# Reshaping a nanobody's interface with a DUF2283 protein

The target was a DUF2283 domain-containing protein, possibly represented here by a single domain. Its site lay mostly on β-strands, where hydrophobic side chains sat among acidic and polar ones.

Target sequence: MKISYDSNADVMYIYFDPTKKSTRTEEVGEGINVDYAGKKLIGIEILDASERLAKKDIEKMTIEVPTYKANVSA

Starting nanobody: QVQLVESVGGLVQPGDSLRLSCAASGPTKSVLGTAWFRQVPGKEREFVSHILVFDITDYADSVEGRFTISRDSAKRTVYLQMNTLAPEDTAAYYCAAKFSISGRVDLVSNYASWGQGTLVTVSS

Backbone model:
Amino acid sequence: MKISYDSNADVMYIYFDPTKKSTRTEEVGEGINVDYAGKKLIGIEILDASERLAKKDIEKMTIEVPTYKANVSA
Amino acid sequence: QVQLVESVGGLVQPGDSLRLSCAASGPTKSVLGTAWFRQVPGKEREFVSHILVFDITDYADSVEGRFTISRDSAKRTVYLQMNTLAPEDTAAYYCAAKFSISGRVDLVSNYASWGQGTLVTVSS
């Protein structure tokens, strides 16, 4: 997963699969577009990202990857 | 309100090179992709190449390896370097702007602003 933000254009794009090209786009709301390759989600566009996100300083992003203590046995 | 102006095209001979420019003015921060299309009279506009913000590019199969798209963000200008021109490249060339990264880049309907076009003629 790759997150790109252009502060000049105020656009964020979240890549789930950058190797595929969009075949279908669905607008979820004004300024949010979801890209698919067939049925697979490949990306999300957020226009006016500084206005739409809760944090005003989106240049400081935290990615939290929870560590699960699952009962996984070999 | 974004305005696009193509450079003057020209008459060239087979094998020649030509560079087109597309200068953008107005609220150009909203431009998230720029493409070149071309049109032969009596036919639909054909995708040639595009460049998106974040430097993603693509080319039509008929021009890949011969044409190169590039951007000078400081000048708000996109270039199309056309090498090894052939008579089948004769067309009106249009630059176009997308205000979204999303969607297919080869669909005319995804571009909201268009230049007036510039004629490139490759003699046969």

Every structure and effect on binding described here came from computational prediction, and none was measured. Residues are numbered sequentially along each chain, not by an antibody scheme.

All three of the nanobody's binding loops reached the site. CDR1 lay against target Asn8 and Val11, while CDR2 covered target Ser4, Tyr5 and Asp6 and formed a salt bridge with target Lys21. CDR3 rested on target Val11 and Tyr13 and hydrogen-bonded to target Thr25, Asp35 and Glu45. Each variant was built on the running best and compared with it. Residues belong to the binder unless marked as the target's.

## CDR3 and the neighboring CDR1

The first variant was Lys29→Asp + Ile101→Leu + Gly103→Gln. Lys29 had touched target Asn8, Ile101 had rested on target Val11 and Tyr13, and the Gly103 backbone had bonded to target Thr25 and Asp35. Together, the substitutions were expected to hurt binding. The nanobody shifted, with Gln103 reaching target Tyr13 and Tyr15 and Asp29 only grazing target Asn8. A side chain at 103 may have displaced the loop, although no substitution was isolated.

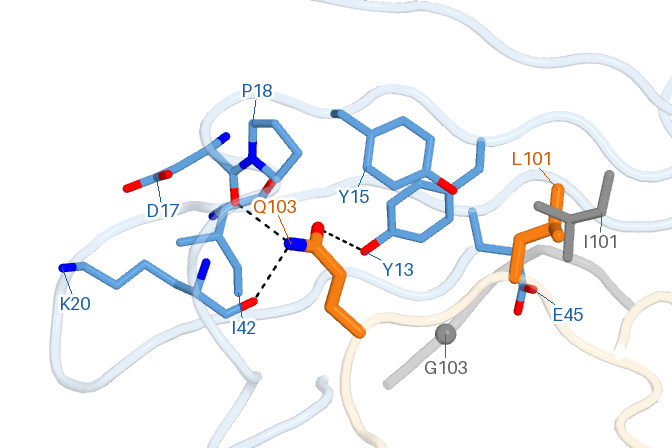
Gly103→Gln + Ile101→Leu near target Tyr13, Tyr15 and Glu45, with old side chains gray, new ones orange and target residues blue. Here and below, any dashes link polar atoms that lie close in one sampled model; only those that persist from model to model count as bonds in the text.

Arg104→Pro replaced a CDR3 residue that only brushed target Ser22 and Thr23. Predicted binding was essentially unchanged, so the starting design stayed. Proline settled against target Thr23 and Arg24, but losses nearby, including the bond from Ser102 to target Asp35, may have offset that gain.

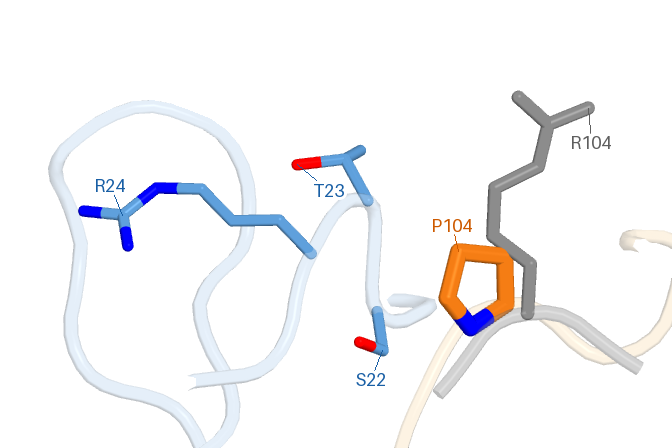
Arg104→Pro beside target Ser22, Thr23 and Arg24.

Ser102→Pro removed a serine that lay against target Asn33 and Glu45 and bonded to target Asp35. This was expected to hurt badly, and the nanobody could not be placed reliably. Proline lacks a hydroxyl and restricts the backbone, either of which could have disrupted this polar contact.

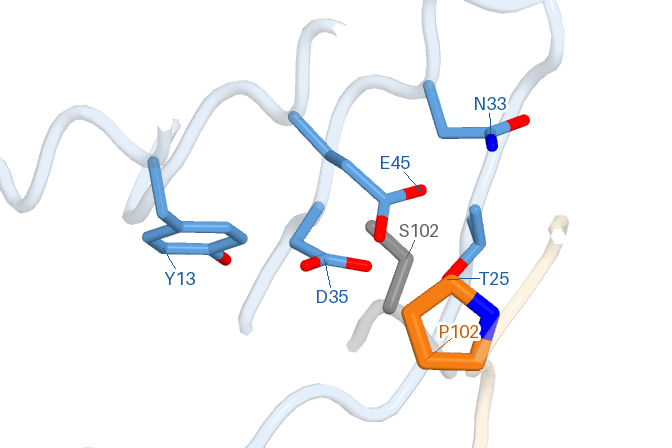
Ser102→Pro among target Asn33, Asp35 and Glu45.

## Around the target's Ser4 to Val11 segment

In CDR1, Leu32→Phe enlarged a side chain resting on target Val11. The substitution was expected to hurt. No dependable binding arrangement emerged, so poor accommodation of the phenyl ring remained only a guess.

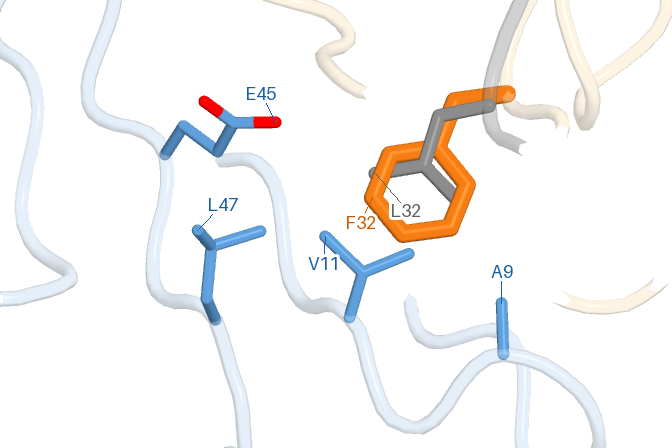
Leu32→Phe near target Ala9 and Val11.

Phe54→Lys exchanged the CDR2 ring covering target Ser4, Tyr5 and Asp6 for a flexible, charged chain. It was expected to hurt severely, and the modelled complex became uncertain. Despite the nearby aspartate, this patch probably needed nonpolar cover more than a positive charge.

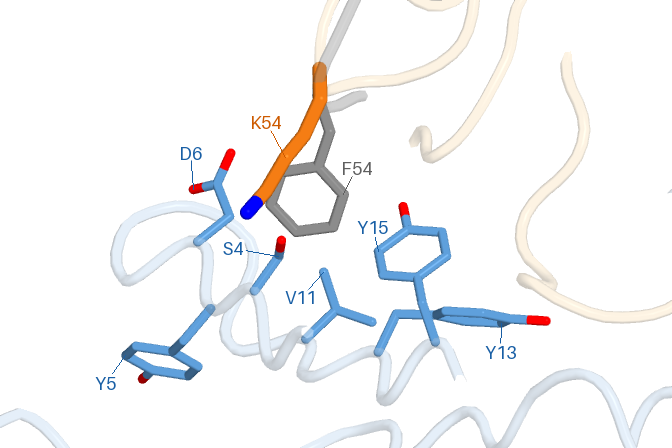
Phe54→Lys by target Ser4, Tyr5 and Asp6.

Phe54→Leu + Phe99→Arg + Arg104→Pro changed the same ring and two CDR3 residues, Phe99 skimming target Leu47 and Arg104 skimming target Ser22 and Thr23. The combination was expected to help, and all three substitutions entered the running best. Leu54 kept the ring's partners, Arg99 still hardly reached target Leu47, and Pro104 lay against target Thr23 and Arg24. Ser102 gained hydrogen bonds to target Thr25 and Glu45, suggesting a better-seated CDR3. Since proline alone had been neutral, the benefit probably involved at least one of the other substitutions.

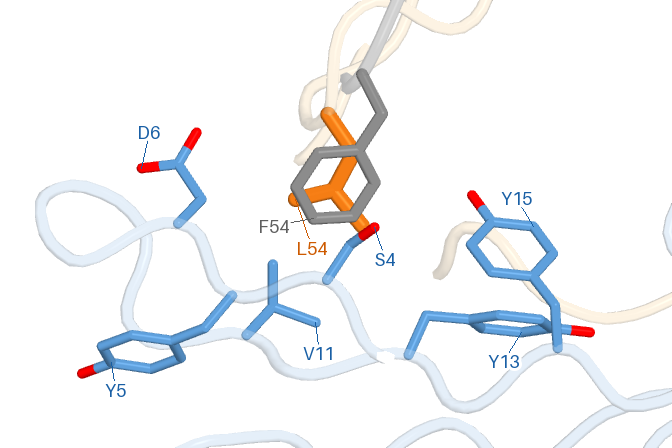
Phe54→Leu against target Ser4, Tyr5 and Asp6.

## The polar strand surface and its flanks

Ser100→Phe + Val105→Tyr + Asp106→Glu altered three CDR3 residues, of which only Ser100 had a steady contact, a hydrogen bond to target Glu45. The set was expected to hurt greatly. Phe100 lay against target Thr25, Glu27 and Asn33 without that bond, while the other two made little or no contact. Placing a bulky nonpolar ring among polar groups was a plausible cause.

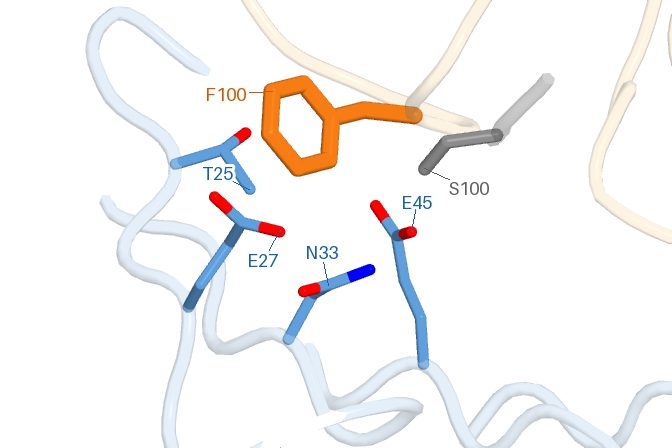
Ser100→Phe among target Thr25, Glu27, Asn33 and Glu45.

Next came Leu54→Phe + Ser100→Arg + Pro104→Gln, at residues that had respectively covered target Ser4 to Asp6, bonded to target Glu45 and touched target Thr23 and Arg24. These changes were expected to hurt substantially. Phe54 spread onto target Val11 and Tyr13, and Arg100 formed a salt bridge with target Glu27. However, Gln104 made little contact, position 100 lost its bond to target Glu45, and Gly103 lost its bond to target Asp35. The new contacts apparently could not compensate for a disturbed CDR3.

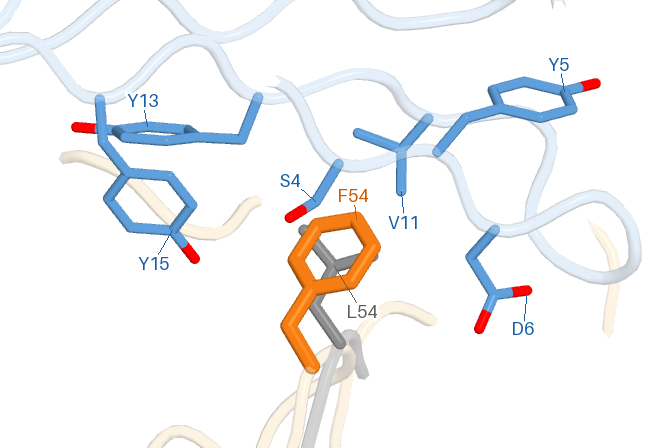
Leu54→Phe with target Ser4, Tyr5, Asp6, Val11 and Tyr13.

Val53→Ile added one carbon to a CDR2 residue in faint contact with target Asp6, Ala9 and Val11. The addition was expected to hurt. Isoleucine merely grazed target Asp6, and Leu54 lost contact with target Ser4, perhaps because the extra bulk nudged the loop.

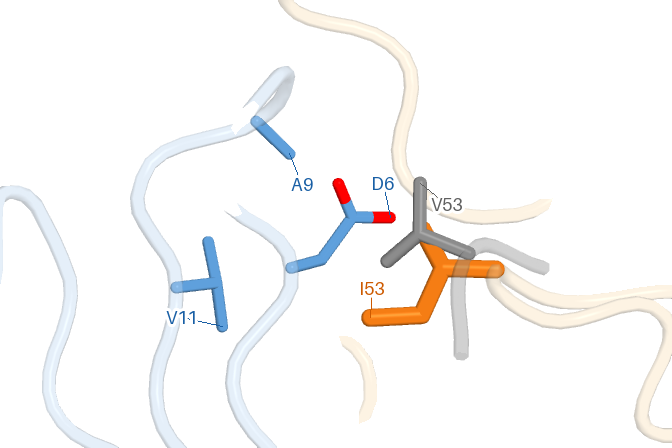
Val53→Ile near target Asp6, Ala9 and Val11.

Gly103→Pro changed the residue whose backbone bonded to target Asp35. It was expected to hurt sharply, and no trustworthy placement was found. Proline has no backbone amide hydrogen to donate and cannot adopt many of glycine's conformations, so it probably could not preserve this close approach.

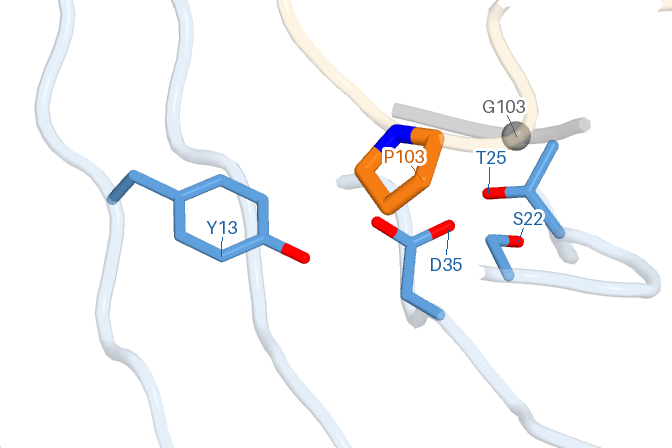
Gly103→Pro near target Ser22, Thr25 and Asp35.

## Target Ala9, Val11 and the surrounding rim

Leu32→His put a polar ring at the CDR1 contact with target Val11. This substitution was expected to help and was carried into the running best. Histidine kept that contact and bonded to the backbone of target Ala9, while Val53 closed onto target Asp6, Ala9 and Val11. Being smaller than phenylalanine and able to hydrogen-bond, histidine may have suited a spot where exposed backbone adjoined a hydrophobic side chain.

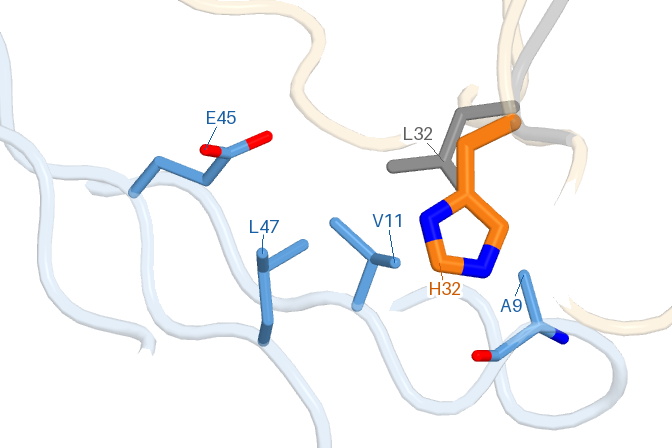
Leu32→His beside target Ala9 and Val11.

Leu54→Trp enlarged the residue covering target Ser4 to Asp6, whose backbone now also bonded to that aspartate. The change was expected to hurt considerably. Tryptophan additionally reached target Val11, Tyr13 and Tyr15, hydrogen-bonding to the last, but Val53 came away from target Ala9 and Val11. The large ring may have gained its contacts at the expense of its neighbor's fit.

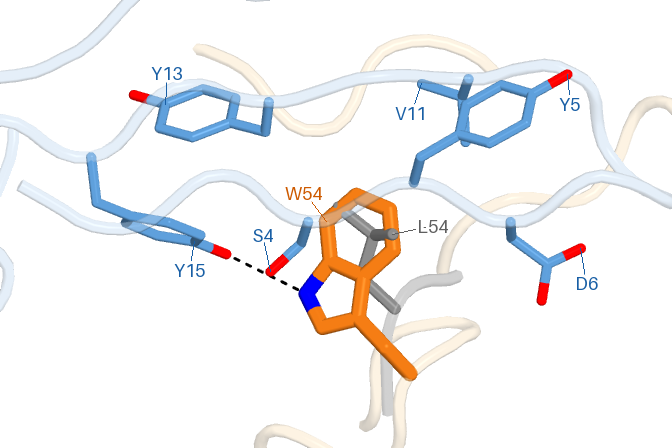
Leu54→Trp with target Asp6, Val11, Tyr13 and Tyr15.

Val53→Arg + Arg99→Tyr + Pro104→Arg spanned two loops. Val53 had sat on target Asp6, Ala9 and Val11, and Pro104 on target Thr23 and Arg24. Arg99 by now lay against target Leu47 and formed a salt bridge with target Asp48, though close to the like-charged target Arg52. The trio was expected to hurt badly. With no reliable complex to inspect, contacts could not explain the result.

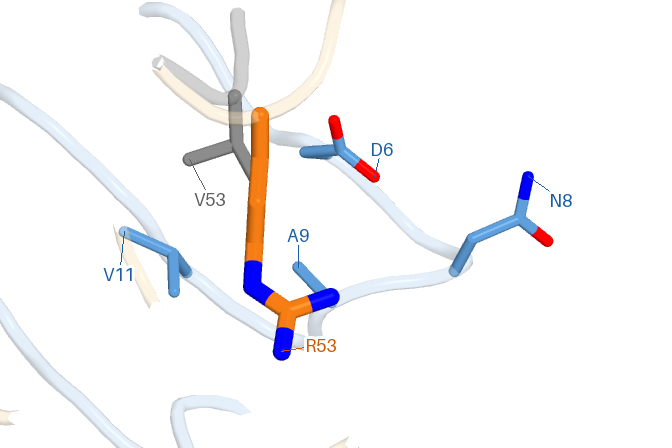
Val53→Arg near target Asp6, Asn8, Ala9 and Val11.

On its own, Arg99→Trp replaced the partner of target Leu47 and Asp48. It was expected to hurt. Tryptophan scarcely met target Leu47 and could form no salt bridge, suggesting that arginine's favorable contacts outweighed any repulsion from target Arg52.

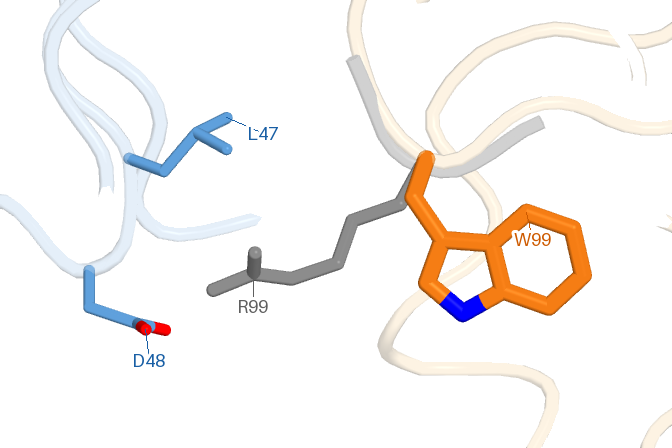
Arg99→Trp beside target Leu47 and Asp48.

His32→Val + Val53→Glu + Gly103→Leu altered both residues touching target Ala9 and Val11, along with the glycine bonded to target Asp35. This variant was expected to hurt heavily. The nanobody moved, and although Val32 still touched target Val11, Glu53 sat near the like-charged target Asp6, Leu103 lost the backbone bond, and Leu54 left target Ser4 and Tyr5. Charge repulsion and crowding could both have contributed.

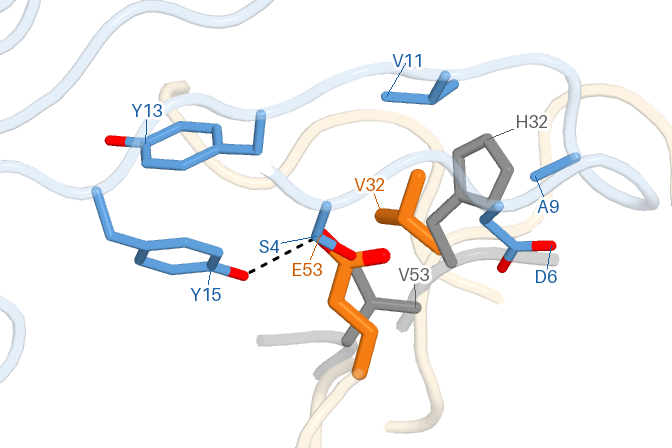
Val53→Glu + His32→Val near target Asp6, Ala9 and Val11.

## CDR3 around target Glu45

Ile101→Tyr + Ser102→Tyr + Pro104→Tyr brought three rings into CDR3. Ile101 had touched target Tyr13 and bonded through its backbone to target Glu45, Ser102 had bonded to target Thr25, and Pro104 had rested on target Thr23 and Arg24. The tyrosines were expected to hurt severely, leaving the binding geometry unresolved. Their combined bulk probably exceeded the available room.

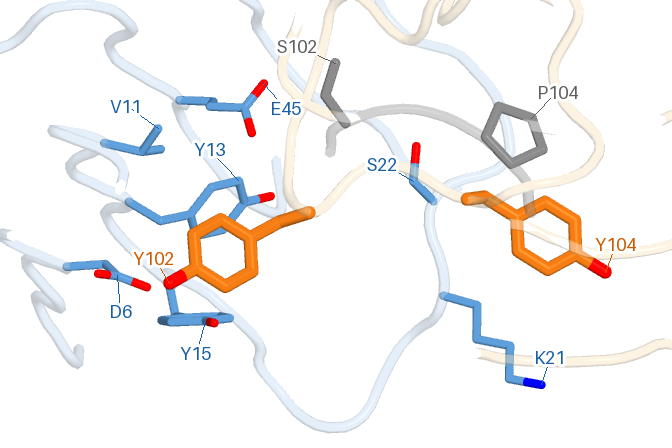
Pro104→Tyr + Ser102→Tyr with target Tyr13, Tyr15, Lys21 and Glu45.

Ser100→Lys replaced a serine then hydrogen-bonded to target Asn33 and Glu45. Despite the acidic surroundings, lysine was expected to hurt greatly. It only skimmed its neighbors, and Arg99 lost its contacts with target Leu47 and Asp48. Together with the variants carrying phenylalanine or arginine here, this suggested that position 100 needed a short hydrogen-bonding group.

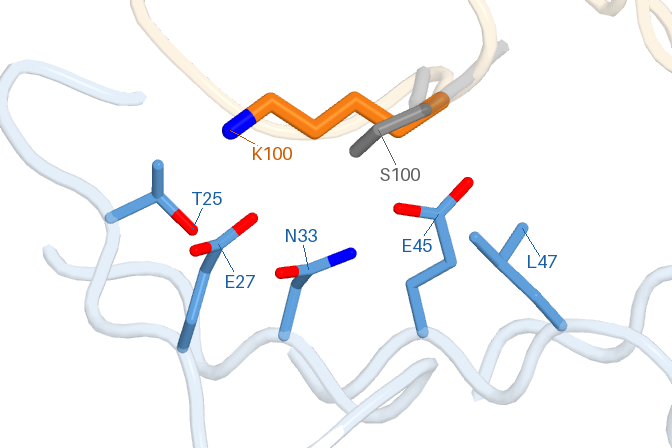
Ser100→Lys among target Glu27, Asn33 and Glu45.

Ser102→Thr added a methyl group to the residue that bonded to target Thr25 and touched target Glu45. The substitution was expected to help, and it joined the running best. Threonine kept both contacts and also met target Asn33 and Asp35, while Gly103 and Pro104 engaged target Ser22. Hydrogen bonds from His32 to target Ala9 and from Ser100 to target Asn33 were lost. The methyl probably filled spare space while leaving the hydroxyl in place.

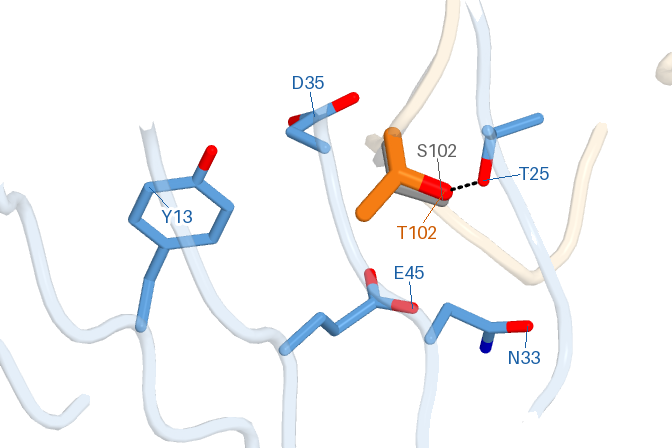
Ser102→Thr among target Thr25, Asn33, Asp35 and Glu45.

## The interface as a whole

The best design overall carried Leu32→His + Phe54→Leu + Phe99→Arg + Ser102→Thr + Arg104→Pro. It was predicted to bind far better than the starting nanobody, with a confidently modelled interface.

Final nanobody: QVQLVESVGGLVQPGDSLRLSCAASGPTKSVHGTAWFRQVPGKEREFVSHILVLDITDYADSVEGRFTISRDSAKRTVYLQMNTLAPEDTAAYYCAAKRSITGPVDLVSNYASWGQGTLVTVSS

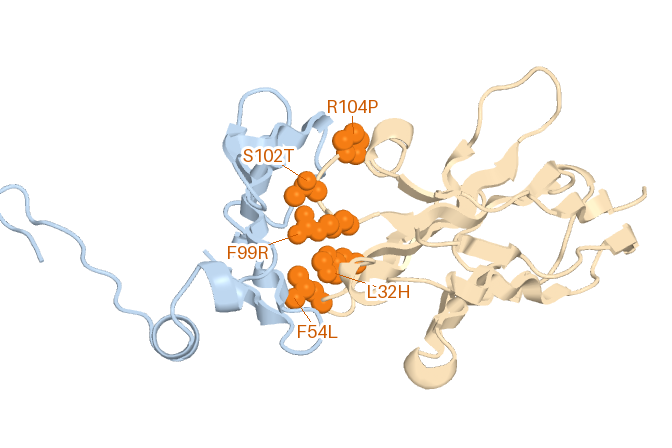
The final complex, with the target pale blue, the binder pale orange and side chains that differ from the start as orange spheres.

The predictions favored a compact CDR3 lying close to the target's strands. Short hydroxyl-bearing residues suited positions 100 and 102, with serine bonding to target Glu45 and threonine to target Thr25. Ile101 covered target Tyr13, and Gly103 offered its backbone to target Ser22 and Asp35. On either side, Arg99 paired with target Asp48 and Pro104 lay along target Ser22 to Arg24, although proline showed no benefit alone.

In the other loops, they favored moderate size: histidine at 32 and valine at 53 against target Val11, and leucine at 54 over target Ser4 to Asp6. Asp58, never varied, supplied a salt bridge to target Lys21. The predictions argued against proline at 102 or 103, long or bulky residues at 100, phenylalanine at 32, tryptophan at 99, and added bulk or charge at 53 and 54, even where a larger side chain reached more of the target.